Engineer: The target is bacterial ribosomal RNA large subunit methyltransferase E: MSRFVLKDTYFKKAKQDGYRARSAYKLKEIQTRFRLIKKGDRVLDLGCAPGSFLQVLSGIVGPGGYVVGIDVLPTQPLPFRNVVALTCNILDPGLGELLASHAPHGFDAVTCDISPNLSGIKEVDDKNIRDVYDAVRQVVAANLKKEGGFAMKSFFSENLKGIQDDLKGMFKAVSIFKPVASRSVSSEIYLVCTGKK

The starting nanobody, numbered sequentially along its chain, is: QWQLVESGGGLVQAGGSLRLSCTASGFTFSIATMGWYRQTAGNEREWVAAIAYNGFPNYADSVKGRFTISRDNAKNTVYLQMNSLKPEDTAVYYCAAYVARGGRGIGTKKYWGQGTPVTVSS

The predicted pose of the binder on its target:
């Protein structure tokens, strides 16, 4: 089966299932494999626009849970009472207090689908990947509860070992996972972390 | 240009109730996270409750079950219904708004009201 047929299948499936993007299936795969998020959890989704992760997370946490999305881009409203999407930069110095008002005891899980802009120039791309990771790491350190789970988009790059080693300092377990829903030619992977220390 | 005006504070006996109101203008209320804080003399402001734009509420442990936050987006107003009041609830209560403004690093703005005093006598 070619990568074009697989891509077309996920685009059609997303439309049929009412998801805003095929990336919903990447999160579904992560959840099936790692069971990162539980019913009733409070979840923070970084880079949430257009909202496909929010759609999946709303279903996983159920009406007793709560999902907060953050993106610099506006997210089209979702019809779920257990989801909010906030238009905010993750580097905003007011973010911590804003998030505390939505999760006074912190979050049980954090998901992150932020992509750096990739120029095709190795040195520029490596820096952009590192800058995104550093920003996300600070939010995770401040807002994820002890024993919480974390999943973030990353890439096969020279940064990967350093990022993995840093995450092993913060989490009991760190795994690399390549979703079937990802294009096979892409260097995209997900780092899936459990047991925040 | 923006304004938050609290009302409804006063003196009440322990076990009593008060309803605080906060009316907003000069920013987009319908996308704001609204909240209440309180402050006693010599202490930092303490978060009490917040309500998301879609009505989802959150409470500090000290008030959960006794206080109810609500909002009326048509009136640009947030409320705090305070029941089973205790002397420990005595404070100046402040309305706060968090407006998350998006796009290319434009940050959140936090707005404060002037405060409304609440005294709970034993």
């Amino acid at each position: 089966m070619s990568r074009f047929v697989l891509k077309d299948t996920y685009f059609k499936k997303a439309k049929q299932d009412g998801y805003r993007a095929r990336s919903a299936y990447k999160l579904k795969e992560i959840q099936t494999r790692f069971r990162l998020i539980k019913k009733g959890d409070r979840v923070l989704d970084l880079g949430c626009a257009p909202g496909s992760f929010l759609q999946v997370l709303s279903g996983i946490v159920g009406p007793g849970g709560y999902v907060v999305g953050i993106d610099v881009l506006p997210t089209q409203p979702l019809p779920f009472r257990n989801v909010v999407a906030l238009t905010c930069n993750i580097l905003d110095p007011g973010l911590g207090e804003l998030l505390a008002s939505h999760a006074p005891h912190g979050f049980d899980a954090v998901t992150c689908d932020i992509s750096p802009n990739l120029s095709g120039i190795k040195e520029v791309d490596d820096k952009n990947i590192r800058d995104v990771y550093d920003a996300v790491r600070q939010v995770v350190a401040a807002n994820l509860k002890k024993e919480g789970g974390f999943a973030m988009k990353s890439f096969f790059s020279e940064n990967l070992k350093g990022i993995q080693d840093d995450l092993k300092g913060m989490f009991k377990a760190v795994s690399i996972f390549k979703p079937v829903a990802s294009r096979s030619v892409s260097s995209e992977i997900y780092l899936v972390c459990t047991g925040k220390k | 240009q923006w304004q938050l005006v609290e009302s409804g504070g006063g003196l009440v006996q322990a076990g009593g109730s008060l309803r605080l109101s906060c009316t907003a203008s000069g920013f987009t209320f319908s996308i704001a996270t609204m909240g209440w804080y309180r402050q006693t003399a010599g202490n930092e402001r303490e978060w009490v409750a917040a309500i998301a734009y879609n009505g989802f509420p959150n409470y500090a442990d000290s008030v959960k079950g006794r206080f109810t936050i609500s909002r009326d987006n048509a009136k640009n107003t947030v409320y705090l219904q305070m029941n089973s009041l205790k002397p420990e609830d005595t404070a100046v209560y402040y309305c706060a708004a968090y407006v998350a403004r998006g796009g290319r690093g434009i940050g959140t703005k936090k707005y404060w009201g002037q405060g409304t005093p609440v005294t709970v006598s034993s």

Analyst: All structures and binding outcomes here are computed predictions, not measurements.

Engineer: What happens when the binder has valine in place of Asn54, asparagine in place of Phe56, threonine in place of Gly107 and arginine in place of Thr108?

Analyst: In CDR2, Asn54 hydrogen-bonds to the target backbone at Arg81 and Val83, and Phe56 rests against target Tyr66. In CDR3, Gly107 and Thr108 hydrogen-bond to target Asp92. The variant is predicted to weaken binding greatly, so the start remains the reference. No reliable pose emerges to single out a cause.

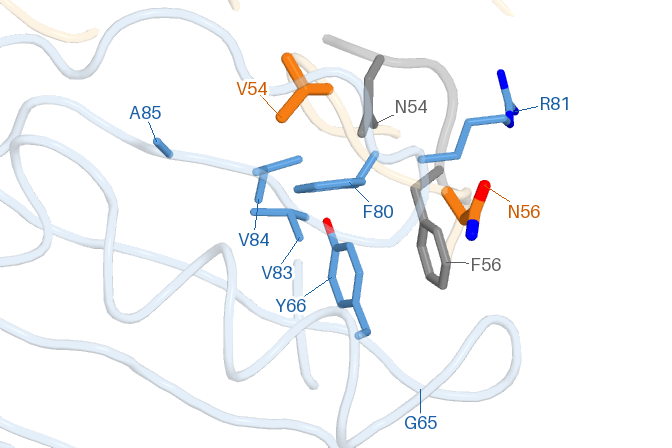
Valine in place of Asn54 and asparagine in place of Phe56, overlaid on the reference pose near target Tyr66 and Arg81, with old side chains gray, new ones orange and target residues blue. In every panel, a dashed line is a polar contact in that particular model; the text goes by what most predictions agree on, which may be fewer bonds.

Engineer: How about threonine in place of Ala52, tyrosine in place of Phe56, arginine in place of Asn58 and glycine in place of Tyr59?

Analyst: All lie in CDR2. Ala52 and Tyr59 only graze the target, Phe56 meets its Tyr66, and Asn58 hydrogen-bonds to its Arg42 and His102 backbone. These swaps are predicted to weaken binding, and the pose is uncertain. Arginine might be repelled by target Arg42, though its effect is not isolated.

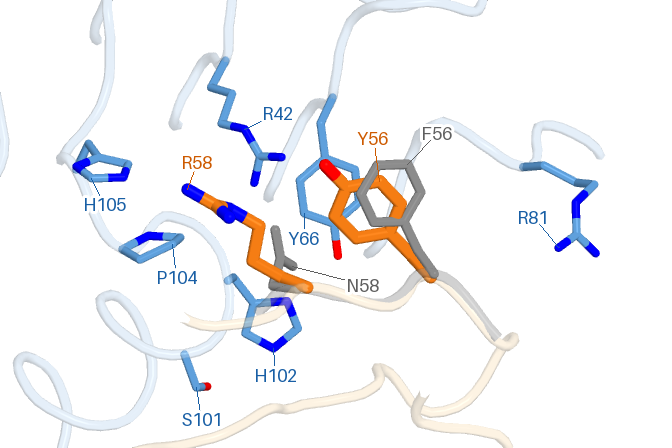
Arginine in place of Asn58 and tyrosine in place of Phe56, overlaid near target Arg42, Tyr66 and His102.

Engineer: In CDR3, what of histidine in place of Tyr98, asparagine in place of Gly102, glutamine in place of Thr108 and tyrosine in place of Lys110?

Analyst: Target Glu97 takes a hydrogen bond from Tyr98 and a salt bridge from Lys110. Gly102 pairs backbone to backbone with target Thr87, and Thr108 bonds to target Asp92. Binding is predicted to weaken sharply, with no dependable pose. Losing the charge pairing may contribute.

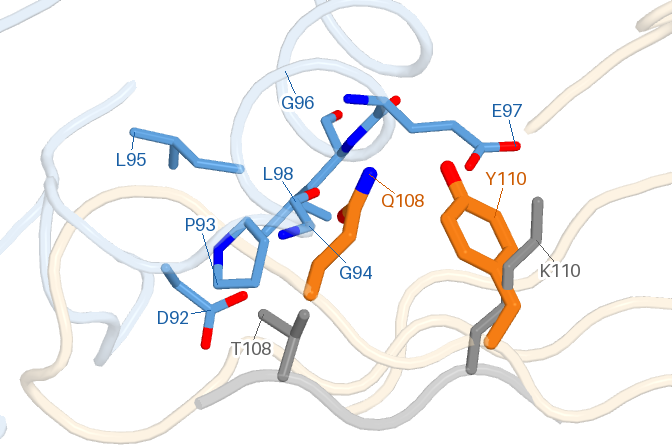
Glutamine in place of Thr108 and tyrosine in place of Lys110, overlaid near target Asp92 and Glu97.

Engineer: And phenylalanine in place of Tyr98, isoleucine in place of both Ala100 and Gly105, and threonine in place of Ile106?

Analyst: Tyr98 lies against Glu97 and Leu98 of a target helix. Ala100 skims target Leu86, Thr87, Cys88 and Leu98, Ile106 brushes target Asp92, and Gly105 has no lasting contact. This set is predicted to strengthen binding greatly and becomes the reference.

Phe98 gives up the hydrogen bond but stays on the helix and reaches target Ser101. Ile100 settles against target Leu86, Cys88 and Leu98, Thr106 meets target Asn89 and Asp92, and Ile105 grazes the latter. Extra nonpolar burial plausibly outweighs the lost bonds, which include Gly102's, but no single swap can take the credit.

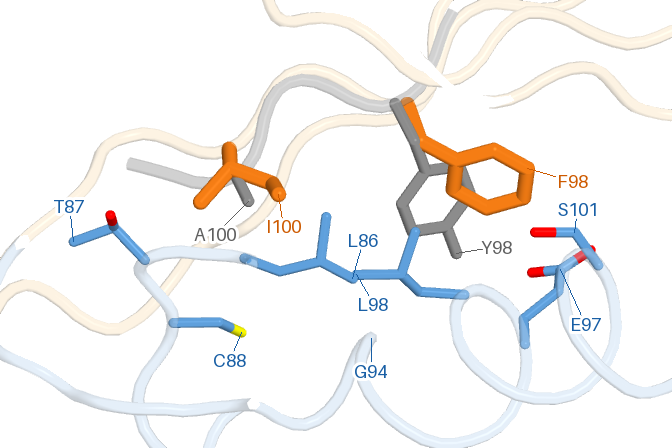
Phenylalanine in place of Tyr98 and isoleucine in place of Ala100, beside target Leu86, Cys88, Glu97 and Leu98.

Engineer: What does tryptophan in place of Ile105 do?

Analyst: Ile105 makes only glancing contact with target Asp92. The swap is predicted to weaken binding, so isoleucine stays. Trp105 finds no stable partner, Thr106 leaves target Asn89 and Asp92, and Gly107 loses its backbone bond. The bulky ring probably displaces the neighbouring stretch of loop.

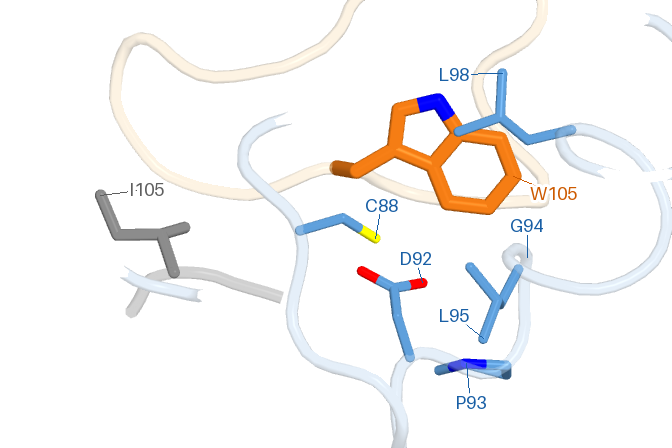
Tryptophan in place of Ile105 near target Cys88 and Asp92, with the old binder laid onto the new pose.

Engineer: What about tyrosine in place of Asn58?

Analyst: Asn58 bonds to target Arg42 and the His102 backbone while nestling against target His102 and Pro104. Tyrosine is predicted to weaken binding severely. The variant cannot be placed reliably, but a large ring seems unlikely to reproduce the bonds of a compact amide.

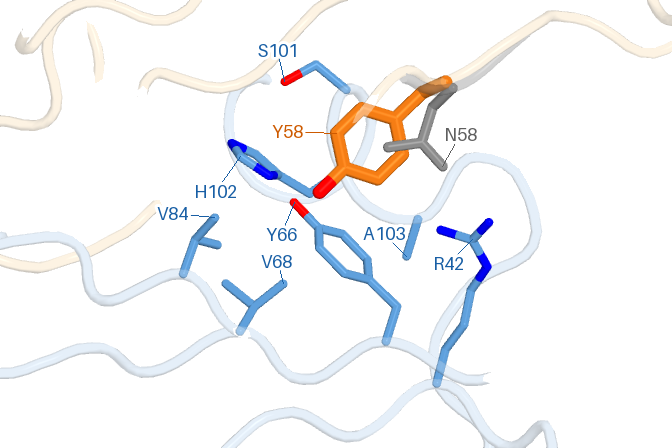
Tyrosine in place of Asn58, overlaid near target Arg42 and His102.

Engineer: Suppose we take leucine in place of Arg104 and serine in place of Gly107?

Analyst: In this CDR3 stretch, Arg104 leans on target Val72 and the Gly107 backbone bonds to target Asp92. The pair is predicted to strengthen binding and joins the reference. Leu104 keeps the valine contact and adds a backbone bond to target Asn89. Ser107 loses glycine's bond and Ile100 leaves target Leu86, but Thr106 now touches target Cys88 and hydrogen-bonds to target Asp92 and the Asn89 backbone. The loop may sit better as a whole.

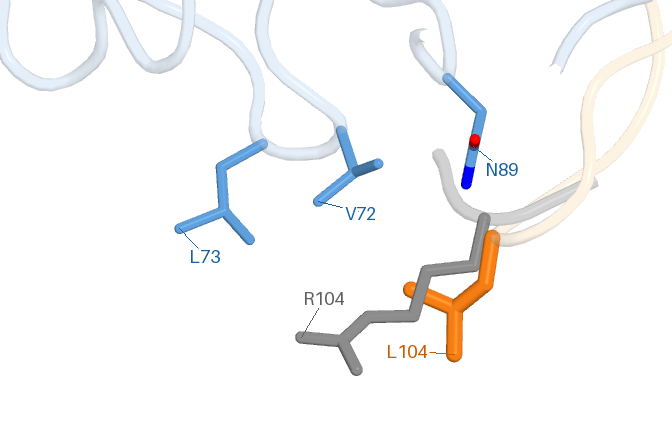
Leucine in place of Arg104, beside target Val72, Leu73 and Asn89.

Engineer: How does threonine in place of Phe56 fare?

Analyst: Phe56 now lies against target Tyr66 and Asn82. Binding is predicted to weaken greatly with threonine, and no trustworthy pose remains. A short polar side chain presumably cannot cover the tyrosine as an aromatic ring does.

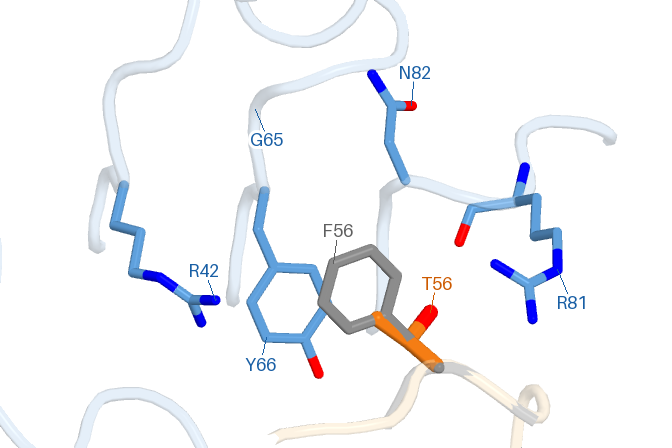
Threonine in place of Phe56, overlaid near target Tyr66 and Asn82.

Engineer: What of tyrosine in place of Asn58, phenylalanine in place of both Ile100 and Ile105, and arginine in place of Ser107?

Analyst: Asn58 bridges target Arg42 and His102, and Ile100 contacts target Cys88 and Leu98. Ile105 and Ser107 skim target Asn89 and Asp92, respectively. The combination is predicted to weaken binding heavily, leaving the pose unresolved. Tyr58 is damaging alone and could suffice to explain this.

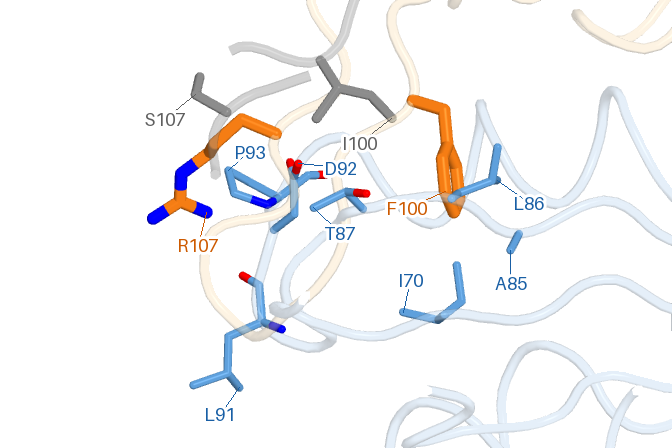
Phenylalanine in place of Ile100 and arginine in place of Ser107, overlaid near target Leu86, Thr87 and Asp92.

Engineer: And lysine in place of Asn54, leucine in place of Asn58, threonine in place of Ser107 and serine in place of Thr108?

Analyst: Both asparagines hydrogen-bond to the target backbone. Ser107 brushes target Asp92, while Thr108 bonds to it and touches target Gly94 and Leu98. This variant is predicted to weaken binding by a wide margin. Its placement is uncertain, though removing both amides is a plausible cause.

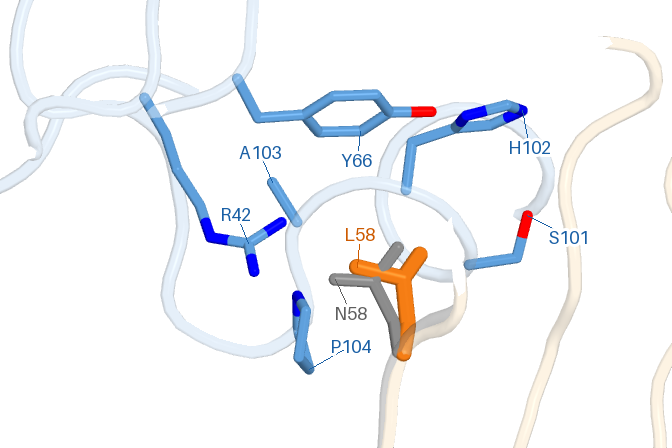
Leucine in place of Asn58, overlaid near target Arg42, His102 and Pro104.

Engineer: What happens with isoleucine in place of Thr108?

Analyst: Thr108 bonds to target Asp92 through both hydroxyl and backbone, beside Gly94 and Leu98 of the target helix. Isoleucine is predicted to strengthen binding and enters the reference. It keeps the backbone bond and fits against target Cys88, Asp92, Gly94, Leu95 and Leu98. Filling this largely nonpolar patch appears to be worth more than the hydroxyl's bond.

Other contacts shift too. Binder Thr33 gains target Leu98 as Ile100 loses it, and Trp47 reaches target Ser101. Leu104 drops its backbone bond, and Thr106 leaves target Cys88.

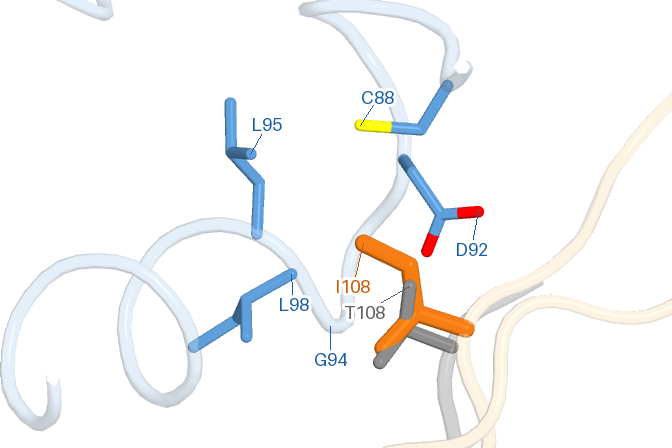
Isoleucine in place of Thr108, among target Cys88, Asp92, Gly94, Leu95 and Leu98.

Engineer: How about tryptophan in place of both Tyr53 and Asn54?

Analyst: Tyr53 lies along a target strand, touching its Val84 and Leu86 and bonding to its Ala85 backbone. Asn54 bonds to the target backbone at Arg81 and Val83. Together the swaps are predicted to weaken binding drastically, with no credible pose. The large rings probably cannot preserve those close hydrogen bonds.

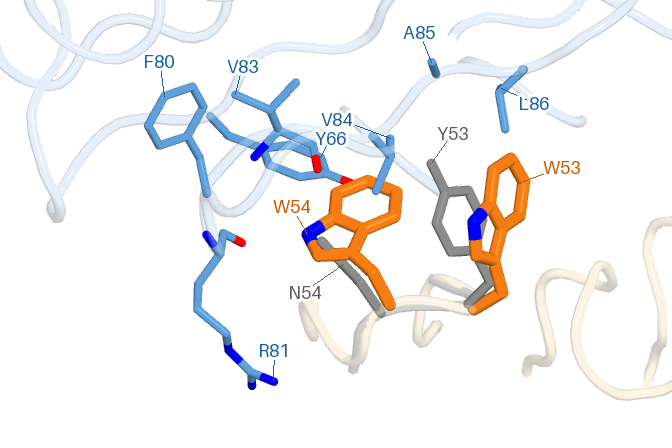
Tryptophan in place of Tyr53 and Asn54, overlaid near target Arg81, Val83, Val84 and Leu86.

Engineer: What about glutamine in place of Ala50, serine in place of both Phe56 and Ile100, and aspartate in place of Asn58?

Analyst: Ala50 sits against target Ser101, Phe56 against target Tyr66 and Asn82, and Ile100 against target Thr87 and Cys88. Asn58 links target Arg42 and His102. Binding is predicted to weaken greatly. No firm pose separates the effects, but shrinking two hydrophobic side chains likely costs packing.

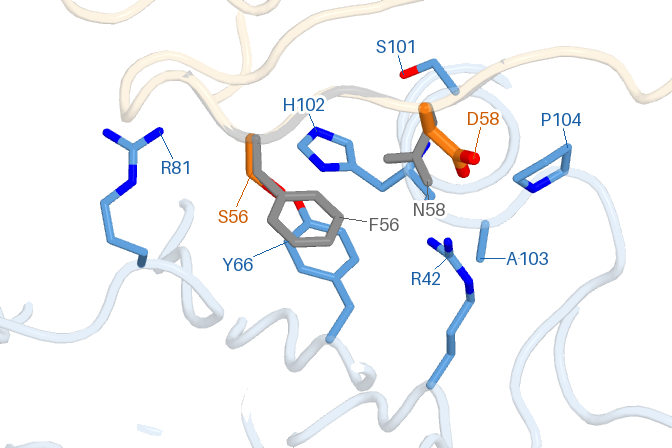
Aspartate in place of Asn58 and serine in place of Phe56, overlaid near target Arg42, Tyr66 and His102.

Engineer: And asparagine in place of Ile108?

Analyst: Ile108 fills the patch between target Cys88 and the helix. Asparagine is predicted to weaken binding sharply. It holds no persistent contact, and Lys110 loses its salt bridge to target Glu97, although Ile100 and Ile105 pick up some packing. A polar amide seems poorly suited to burial here.

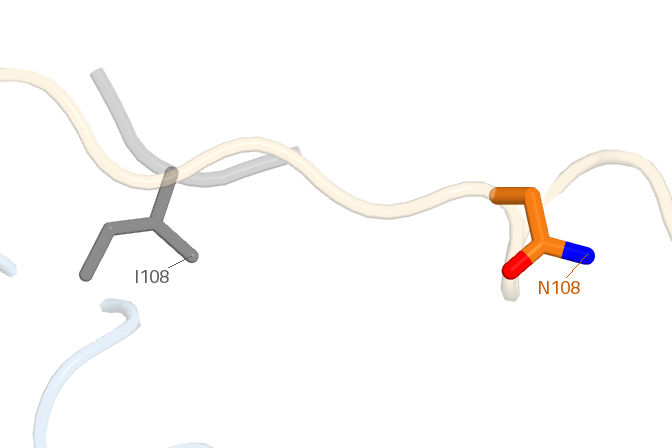
Asparagine in place of Ile108, with the old binder laid onto the new pose.

Engineer: What comes of threonine in place of Ile100 with valine in place of Ile108?

Analyst: Ile100 touches target Thr87 and Cys88, while Ile108 spans from that cysteine to the helix. The pair is predicted to weaken binding, so both isoleucines stay. Thr100 gains a bond to the target's Thr87 backbone, and Ser107 one to target Asp92. Val108 retains target Asp92 and Gly94 but misses Cys88, Leu95 and Leu98. The added bonds apparently fail to repay the lost packing.

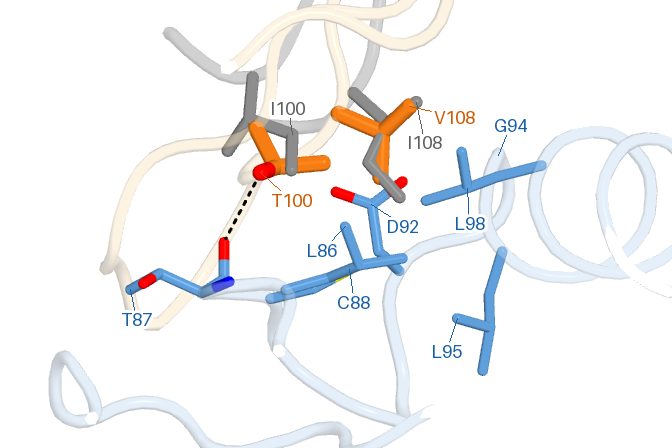
Valine in place of Ile108 and threonine in place of Ile100, beside target Thr87, Cys88, Asp92 and Leu98.

Engineer: What does serine in place of Phe56 do alone?

Analyst: Phe56 still covers target Tyr66 and Asn82. This swap is predicted to weaken binding severely and yields no reliable pose. As with threonine, the missing ring is the likely reason.

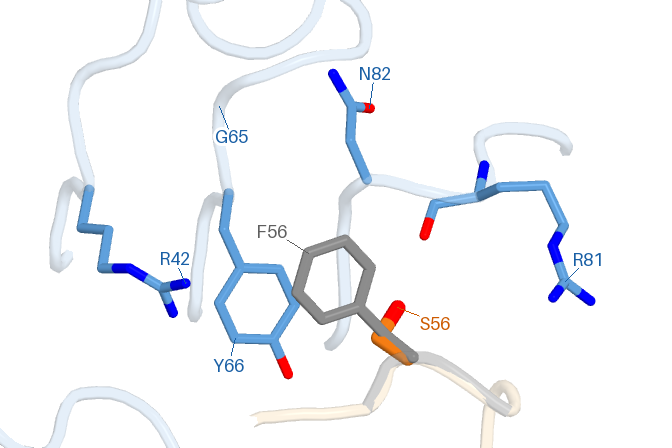
Serine in place of Phe56, overlaid near target Tyr66 and Asn82.

Engineer: Which variant ranks highest overall?

Analyst: The reference carrying Phe98, Ile100, Leu104, Ile105, Thr106, Ser107 and Ile108, a combination predicted to strengthen binding greatly over the start: QWQLVESGGGLVQAGGSLRLSCTASGFTFSIATMGWYRQTAGNEREWVAAIAYNGFPNYADSVKGRFTISRDNAKNTVYLQMNSLKPEDTAVYYCAAFVIRGGLITSIKKYWGQGTPVTVSS

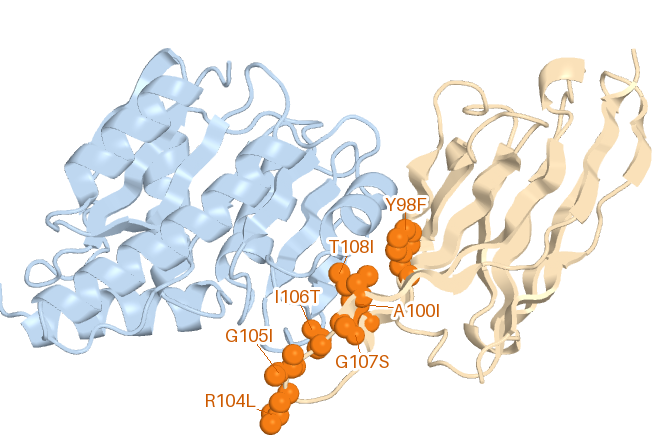
The whole complex, with the target pale blue, the binder pale orange and side chains that differ from the start as orange spheres.

Engineer: What does this target want from a binder?

Analyst: The predictions favor hydrophobic CDR3 side chains against target Cys88 and the adjacent helix. The clearest case is Ile108, while Phe98 and Ile100 are supported only in combinations. In CDR2, they favor the Phe56 ring on target Tyr66 and the compact Asn58 amide between target Arg42 and His102.

The modelled interface also keeps Tyr53 and Asn54 bonded to the target backbone and Lys110 paired with target Glu97. Binder Thr33, Trp47, Ala50 and Asp61 hold the target stretch from Ser101 to His105.

On the binder, the predictions argue against small polar residues at 56, tyrosine at 58, tryptophan at 105 and asparagine at 108. Around 100 and 108, they prefer close nonpolar packing to extra hydrogen bonds.